Client: The target is a YceI family protein from Maribellus.

Target sequence: MKKVNFKYLIFSILLLSVQAISTASTPFYLDKTTSKITILGTSSVHDWEIKVSDFNCDAAIQLGENKQASVSDVHVVCEVKNIESDNRIMTNKTYKALDGDKHPQIQFKASETTTVSPGSEASIKGKLTIAGQTREISLPFTLVAENGQMVKIAGKVPLKMSDFKIEPPTAMMGALKTGDAIEIAYEIILKTK

Starting binder sequence: SPDEGDPSPEGARRRAARRRRQAATRKKARARLRRLKANPKSDADLEEIEDIMFHLGLKPGES

Predicted structure:
């Protein structure tokens, strides 16, 4: 008596199909109008905020069946000249402190692939280069995929200016100091074409 | 901050001392800002005005 278990044959074919789909990555492109990077810091008497007025962000994102995402090939580039305060002197001091003439770009390049599930925070390791100094950091983030064609990525990462040999700006003969610790807040919208 | 996380009387005293130091620094910075705005004598004075305004959290045109 021959019994053909057709269910196992169908499952085998479906497993092969799912594996092929799950290995595909789609390039996602930055929506500059809705995306923002903000630098948050302190001073002797007040908290301050500086905006990154323009930047590029590329990533390869693989969206899974359970809304889990695989994130790889992350590359963020910012021109130092696009780090702008409402205070023009602080914009110029920031440019000088970051050695903008010699090192006109800030870059983050991911060194790994990571996965993120809905409702969870993930992180991605990479190398951050500022003012000619390169440090490995982990970027924490959440990711929400909408309609399969757009992802929203959000997070905050603490940094210290001294870790990159950057001198925090001062005023009044050092009586007013910016704090060494800063926080980079990002809200990134990426879309397929 | 470490001071914010300590609920003891010692932590409360440290937070109060920090607030007093910040208030004194703010008062000195505002006084210097007023003097510089009244009679700026150089480009360095104009630069210092903007530096102090940044540290005080003042936007252009605020006082």
């Amino acid at each position: 008596m021959k019994k053909v278990n057709f269910k196992y044959l169908i499952f085998s074919i479906l497993l092969l199909s799912v594996q092929a789909i799950s290995t595909a990555s789609t390039p996602f492109y930055l929506d500059k109008t809705t995306s923002k990077i903000t630098i948050l810091g302190t001073s002797s008497v007040h908290d301050w905020e500086i905006k990154v007025s323009d930047f590029n962000c590329d990533a390869a994102i693989q969206l899974g069946e359970n809304k889990q995402a695989s994130v790889s090939d992350v590359h963020v580039v910012c021109e130092v000249k696009n780090i702008e305060s409402d205070n023009r002197i602080m914009t110029n001091k920031t440019y000088k402190a970051l050695d903008g003439d010699k090192h006109p770009q800030i870059q983050f390049k991911a060194s790994e692939t990571t996965t993120v599930s809905p409702g969870s925070e993930a992180s991605i390791k990479g190398k951050l280069t500022i003012a000619g100094q390169t440090r490995e950091i982990s970027l924490p983030f959440t990711l929400v995929a909408e309609n399969g064609q757009m992802v929203k990525i959000a997070g905050k990462v603490p940094l210290k200016m001294s870790d990159f040999k950057i001198e925090p700006p001062t005023a009044m003969m050092g009586a007013l100091k910016t704090g060494d610790a800063i926080e980079i807040a990002y809200e990134i919208i990426l879309k397929t074409k | 901050s470490p001071d914010e996380g300590d609920p003891s009387p010692e932590g409360a005293r440290r937070r109060a001392a920090r607030r007093r130091r910040q208030a004194a620094t703010r008062k000195k910075a505002r006084a210097r800002l007023r003097r510089l705005k009244a009679n700026p004598k150089s480009d360095a004075d104009l630069e210092e005005i903007e530096d102090i305004m940044f540290h005080l959290g003042l936007k252009p045109g605020e006082s």

Consultant: All structures and binding effects discussed here are computed predictions, not measurements.

Client: The first step is P60F, in a loop of the binder. What does the proline touch?

Consultant: No contacts can be assigned, because the starting design has no reliable placement on the target. The mutation is predicted to leave the stability of the complex about the same. The placement stays uncertain, and we keep the starting sequence as the working design.

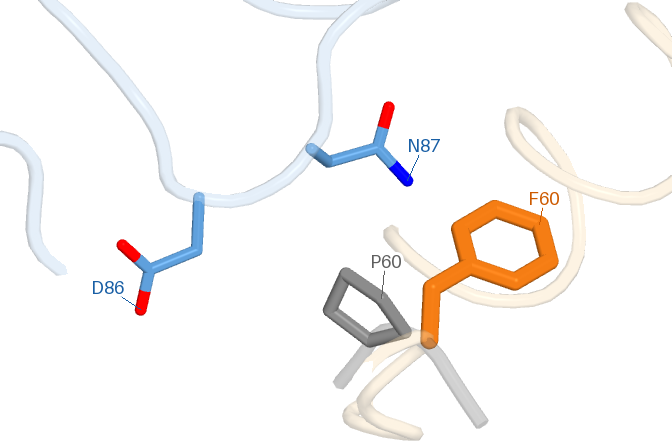
Binder mutation P60F near target D86 and N87, with the old side chain gray, the new one orange and target residues blue. Here and below, any dashes link polar atoms that lie close in one sampled model; the discussion ignores those that don't recur across predictions.

Client: What about R26F, in the binder's first helix?

Consultant: R26 has no dependable partner either, and no real change in stability is predicted. The binder still lacks a settled position, so this says little about what the site prefers. R26 stays.

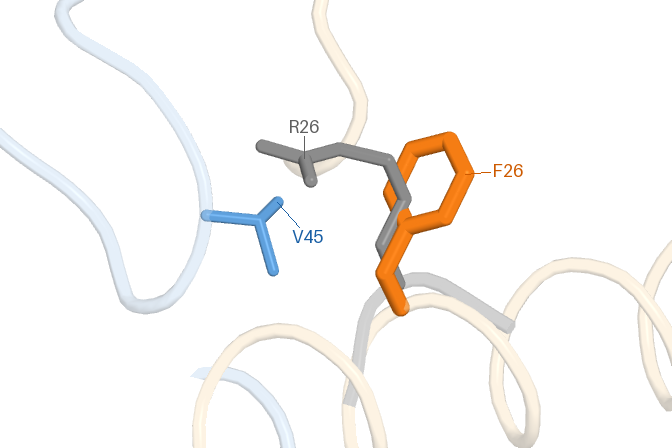
Binder mutation R26F with target V45.

Client: And H55F, in the second helix?

Consultant: The histidine's contacts are equally uncertain. This mutation is predicted to stabilize the complex greatly, and it joins the working design. The binder now has a defined pose, with F55 nestled among target S43, P169, T170, A171, L176, K177 and T178, and its backbone hydrogen-bonded to target H46. A nonpolar ring probably suits this partly hydrophobic cluster of loop residues better than polar histidine, giving the binder an anchor.

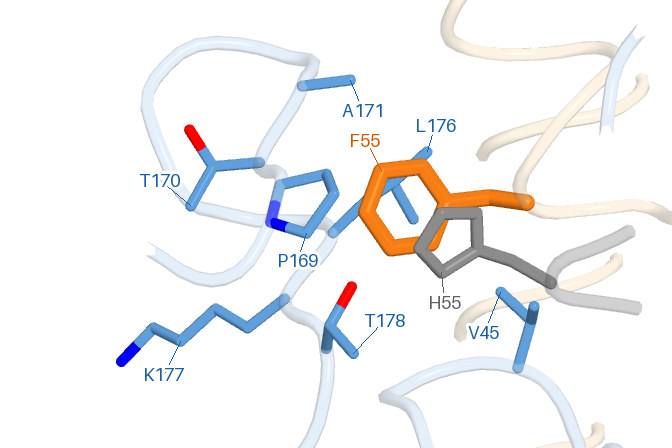
Binder mutation H55F with target V45, P169, T170, A171 and L176 through T178.

Client: How does K59R fare, in the loop after that helix?

Consultant: K59 lies against target D86 and N87, forming a salt bridge with D86. Predicted stability is essentially unchanged. Arginine keeps only the N87 contact, and binder P60 leaves target R88. The salt bridge seems dispensable, perhaps because water competes for exposed charges. We keep K59.

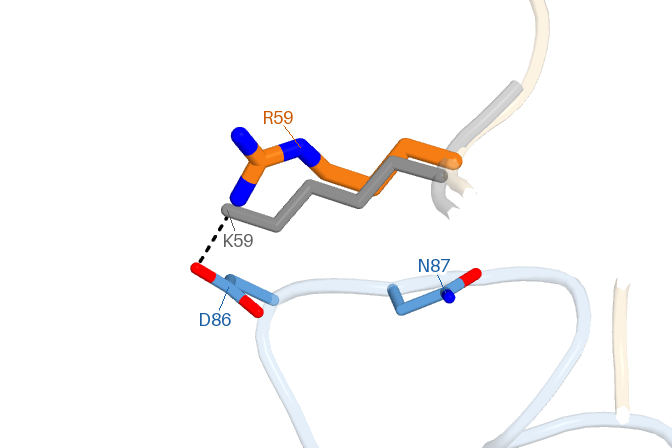
Binder mutation K59R with target D86 and N87.

Client: What happens with F55V?

Consultant: F55 is the ring held between target S43 and the loop spanning P169 to T178. Valine is predicted to destabilize the complex severely. It reaches only target L176, and although binder L56 picks up target V45, binder Q22 loses its hydrogen bond to target D47. Being hydrophobic is apparently not enough: the side chain must also be large enough to fill the site. F55 remains.

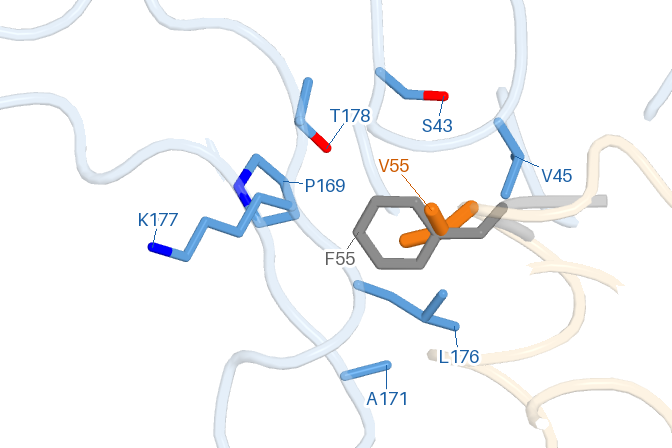
Binder mutation F55V with target S43, V45, P169, A171 and L176 through T178.

Client: What does R26K do?

Consultant: In the current pose, R26 rests on target V45 and hydrogen-bonds to its backbone. The swap is predicted to destabilize the complex, so it is dropped. Lysine still touches V45 but misses the hydrogen bond, and binder Q22 lets go of target H46 and D47. Since the charge is unchanged, arginine's longer reach and broad hydrogen-bonding tip probably matter once the binder is anchored.

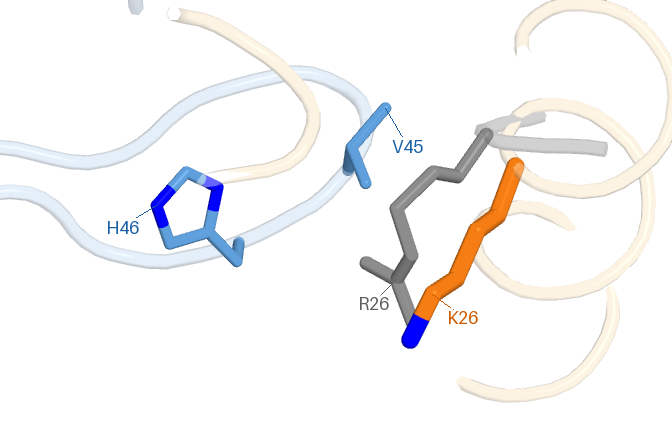
Binder mutation R26K with target V45 and H46.

Client: Next is L58A, in the binder's closing loop.

Consultant: L58 hydrogen-bonds to target N87 through its own backbone. The prediction is about level with the working design, which keeps L58. Alanine meets target M90, binder F55 gains target V45, and binder K59 trades target D86 and N87 for H46. The loop seems able to rearrange at little cost, with no particular need for the leucine side chain.

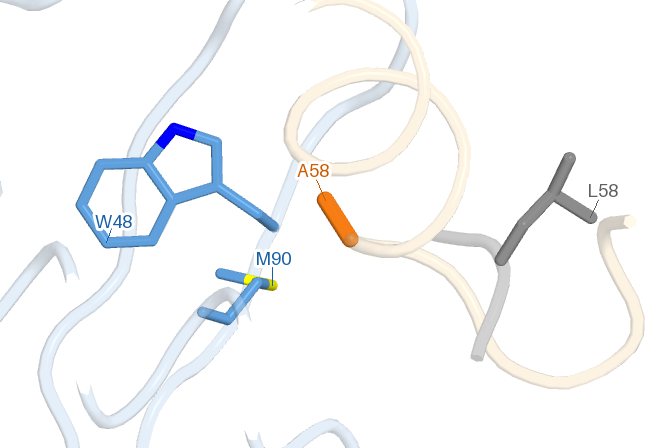
Binder mutation L58A with target W48 and M90, the old binder overlaid on the new pose.

Client: And Q22H, in the first helix?

Consultant: Q22 runs along target S44, V45 and H46, hydrogen-bonding to the backbone of S43 and to D47. A large destabilization of the complex is predicted. Histidine holds only S44, through contact and a backbone hydrogen bond. Binder T25 loses S44 and binder R18 loses its salt bridge with D47, despite new contacts along the second helix. The shorter, stiffer side chain probably cannot span S43 and D47. Q22 is retained.

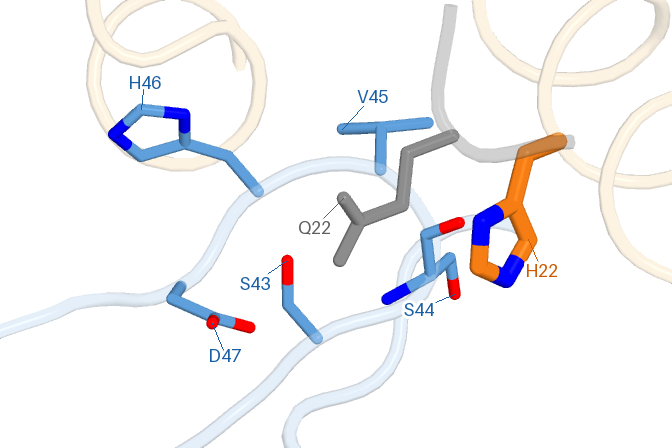
Binder mutation Q22H with target S43 through D47.

Client: What about D51E, in the second helix?

Consultant: D51 forms a salt bridge with target K93. Lengthening it is predicted to destabilize the complex, and we keep the aspartate. Glutamate preserves the bridge and adds target M90 and A171, while binder F54 gains target W48 and N87. However, binder Q22 loses target H46 and D47, and binder M53 loses target I89. The extra length may shift the binder at the expense of more useful contacts.

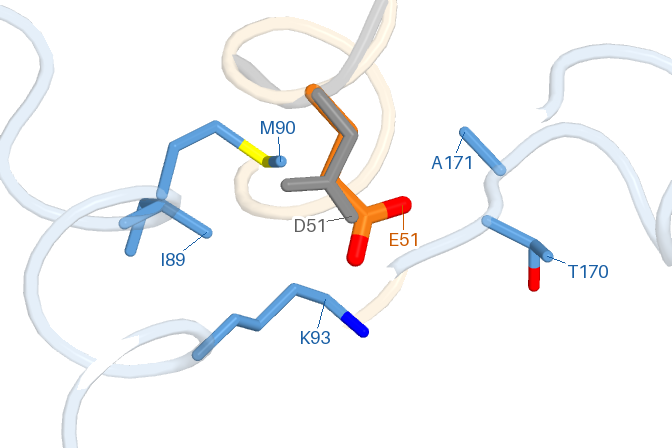
Binder mutation D51E with target I89, M90, K93, T170 and A171, the old binder overlaid on the new pose.

Client: How about R35E/E47Q, one mutation in each binder helix?

Consultant: Neither R35 nor E47 has a lasting contact with the target. Together the mutations are predicted to stabilize the complex, and both enter the working design. E35 still has no steady partner, and Q47 only grazes target K93, so the contacts do not explain the gain. A change in the binder's charge distribution might contribute, but neither mutation can be credited alone.

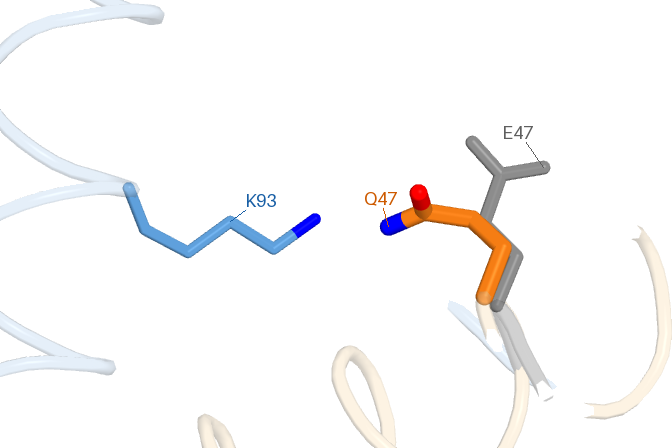
Binder mutation E47Q with target K93.

Client: What comes of R26K/L58Y?

Consultant: R26 touches target V45 and bonds to its backbone, while the backbone of L58 bonds to target N87. The pair is predicted to destabilize the complex and is not kept. Tyrosine preserves the N87 bond, but lysine again lacks the one to V45. Binder I52 gains target L176 as binder M53 loses target I89. R26K was unfavorable alone and could account for this result, leaving the tyrosine's own effect unclear.

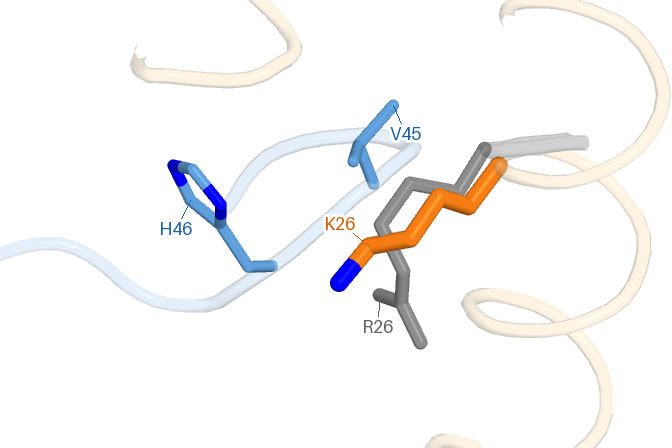
Binder mutation R26K with target V45 and H46.

Client: And R18F, in the first helix?

Consultant: R18 makes a salt bridge with target D47. Replacing it has no appreciable effect on predicted stability. Phenylalanine just brushes target T42, S43 and D47, while binder S1 gains a hydrogen bond to D47 and the negatively charged binder E4 is no longer close to it. Those shifts may offset the lost bridge, or the bridge may contribute little. R18 stays.

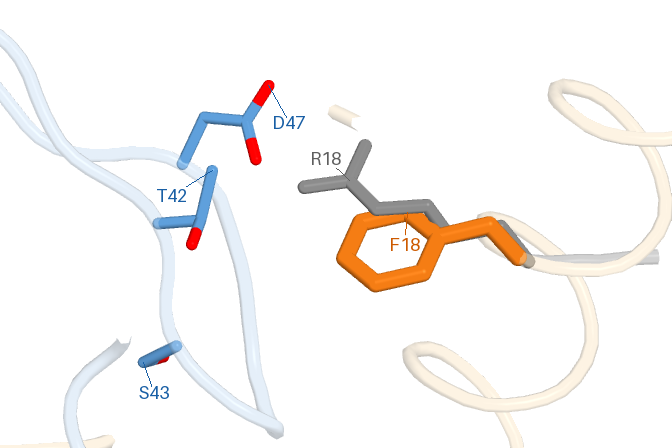
Binder mutation R18F with target T42, S43 and D47.

Client: What about its neighbor, with R19L?

Consultant: R19 makes only glancing contact with target D47. The complex is predicted to be about as stable as before. Leucine finds no regular partner, suggesting that this position lies at the fringe of the interface. The working design is unchanged.

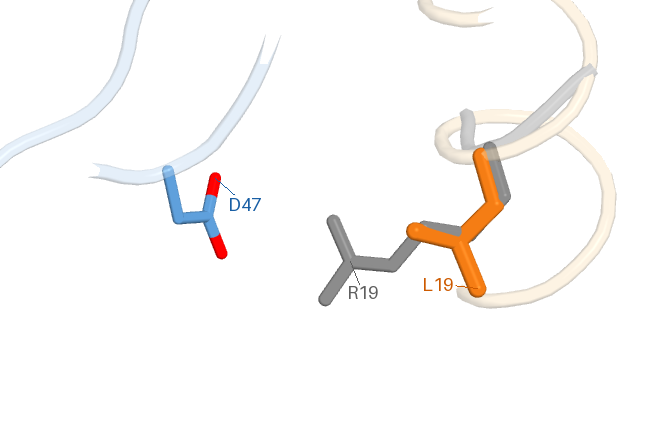
Binder mutation R19L with target D47.

Client: How does Q22R turn out?

Consultant: Q22 lies along target S44 through H46, with hydrogen bonds to the S43 backbone and to D47. Arginine is predicted to stabilize the complex, and we carry it forward. It keeps the S43 bond and the V45 and H46 contacts, and now forms a salt bridge with D47. Binder R18 gives up its own bridge to D47, and the F55 backbone loses its bond to target H46. Like glutamine and unlike histidine, arginine spans this stretch, and its positive charge probably makes it the better partner for the aspartate.

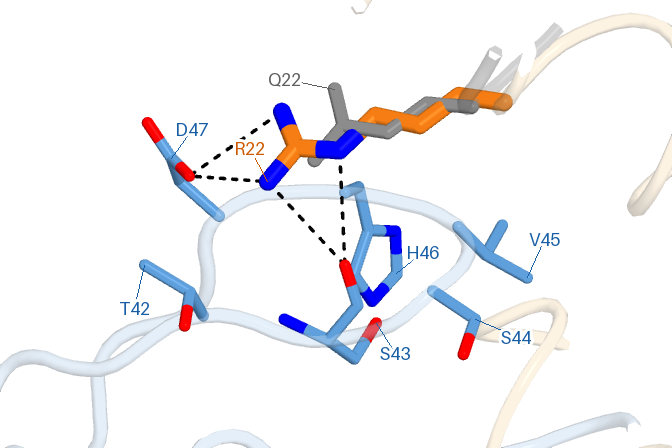
Binder mutation Q22R with target T42 through D47.

Client: What happens with E4R/D51G?

Consultant: E4, in the binder's opening loop, sits near the like charge of target D47, and D51 pairs with target K93. The combination is predicted to destabilize the complex sharply, so both are discarded. R4 has no stable contact, and G51 only skims target N87, I89 and A171. Binder E50 gains a salt bridge with target R88, among other new contacts, but binder F54 loses target K93 and P169, and binder M53 loses I89. Removing the K93 bridge and putting flexible glycine in a helix are plausible causes, though this step cannot separate the two mutations.

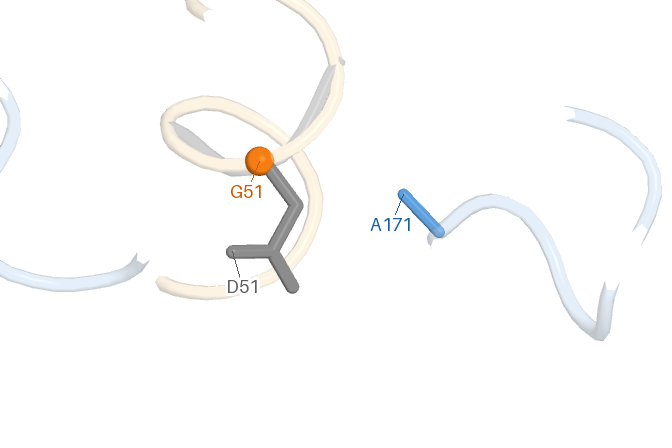
Binder mutation D51G with target A171, the old binder overlaid on the new pose.

Client: And R26P?

Consultant: R26 supplies the contact and backbone hydrogen bond to target V45. With proline, the complex is predicted to be strongly destabilized. It hardly reaches V45, binder R22 loses target V45 and H46, and binder T25 loses target S44. Proline cannot donate that hydrogen bond and probably distorts the helix too, which would explain why its neighbors suffer. We keep R26.

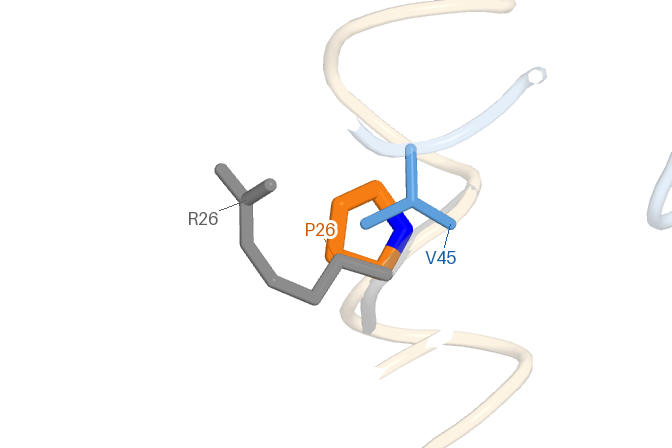
Binder mutation R26P with target V45.

Client: What does K59H do?

Consultant: K59 touches target N87 and forms the salt bridge with D86. The computed stability hardly moves, so lysine stays. Histidine retains only N87, as arginine did, again suggesting that the D86 bridge is optional.

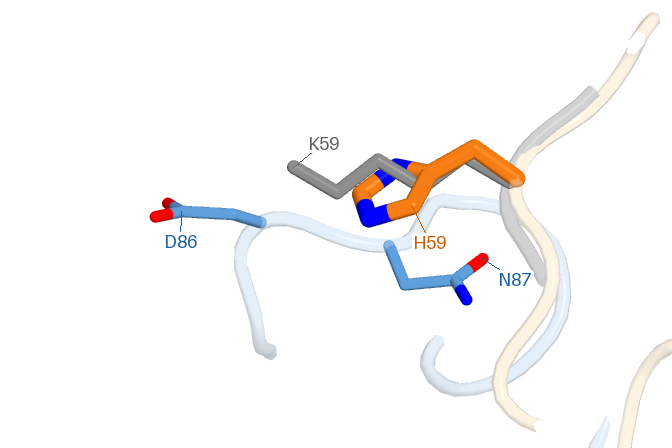
Binder mutation K59H with target D86 and N87.

Client: Which design is best overall?

Consultant: The one carrying Q22R/R35E/E47Q/H55F. It is predicted to form a far more stable complex than the starting design, with a confidently modeled interface.

Final binder sequence: SPDEGDPSPEGARRRAARRRRRAATRKKARARLRELKANPKSDADLQEIEDIMFFLGLKPGES

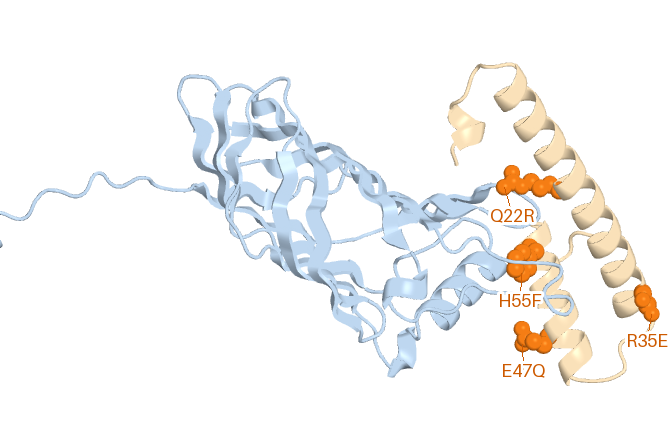
The whole final complex, with the target pale blue, the binder pale orange and side chains that differ from the start as orange spheres.

Client: So what does this target want from a binder?

Consultant: The predictions favor a large, nonpolar ring at binder position 55, seated between target S43 and the loop from P169 to T178. Phenylalanine serves far better than histidine or valine. Around it, binder F54 meets target M90, K93 and P169, I52 meets M172, and M53 meets I89, although those positions were not varied.

Along target S43 through D47, they favor long hydrogen-bond donors on an intact helix: arginine at binder position 22 to link the S43 backbone with D47, and arginine at 26 for the V45 backbone. At binder position 51, the short aspartate is the preferred partner for target K93. R35E/E47Q is favored as a pair, for unclear reasons, while binder positions 18, 19, 58 and 59 tolerate the single substitutions tried.

The predictions argue against shrinking the anchor at 55, histidine at 22, lysine or proline at 26, and glutamate at 51. Glycine at 51 is also suspect, though it was only tried alongside E4R.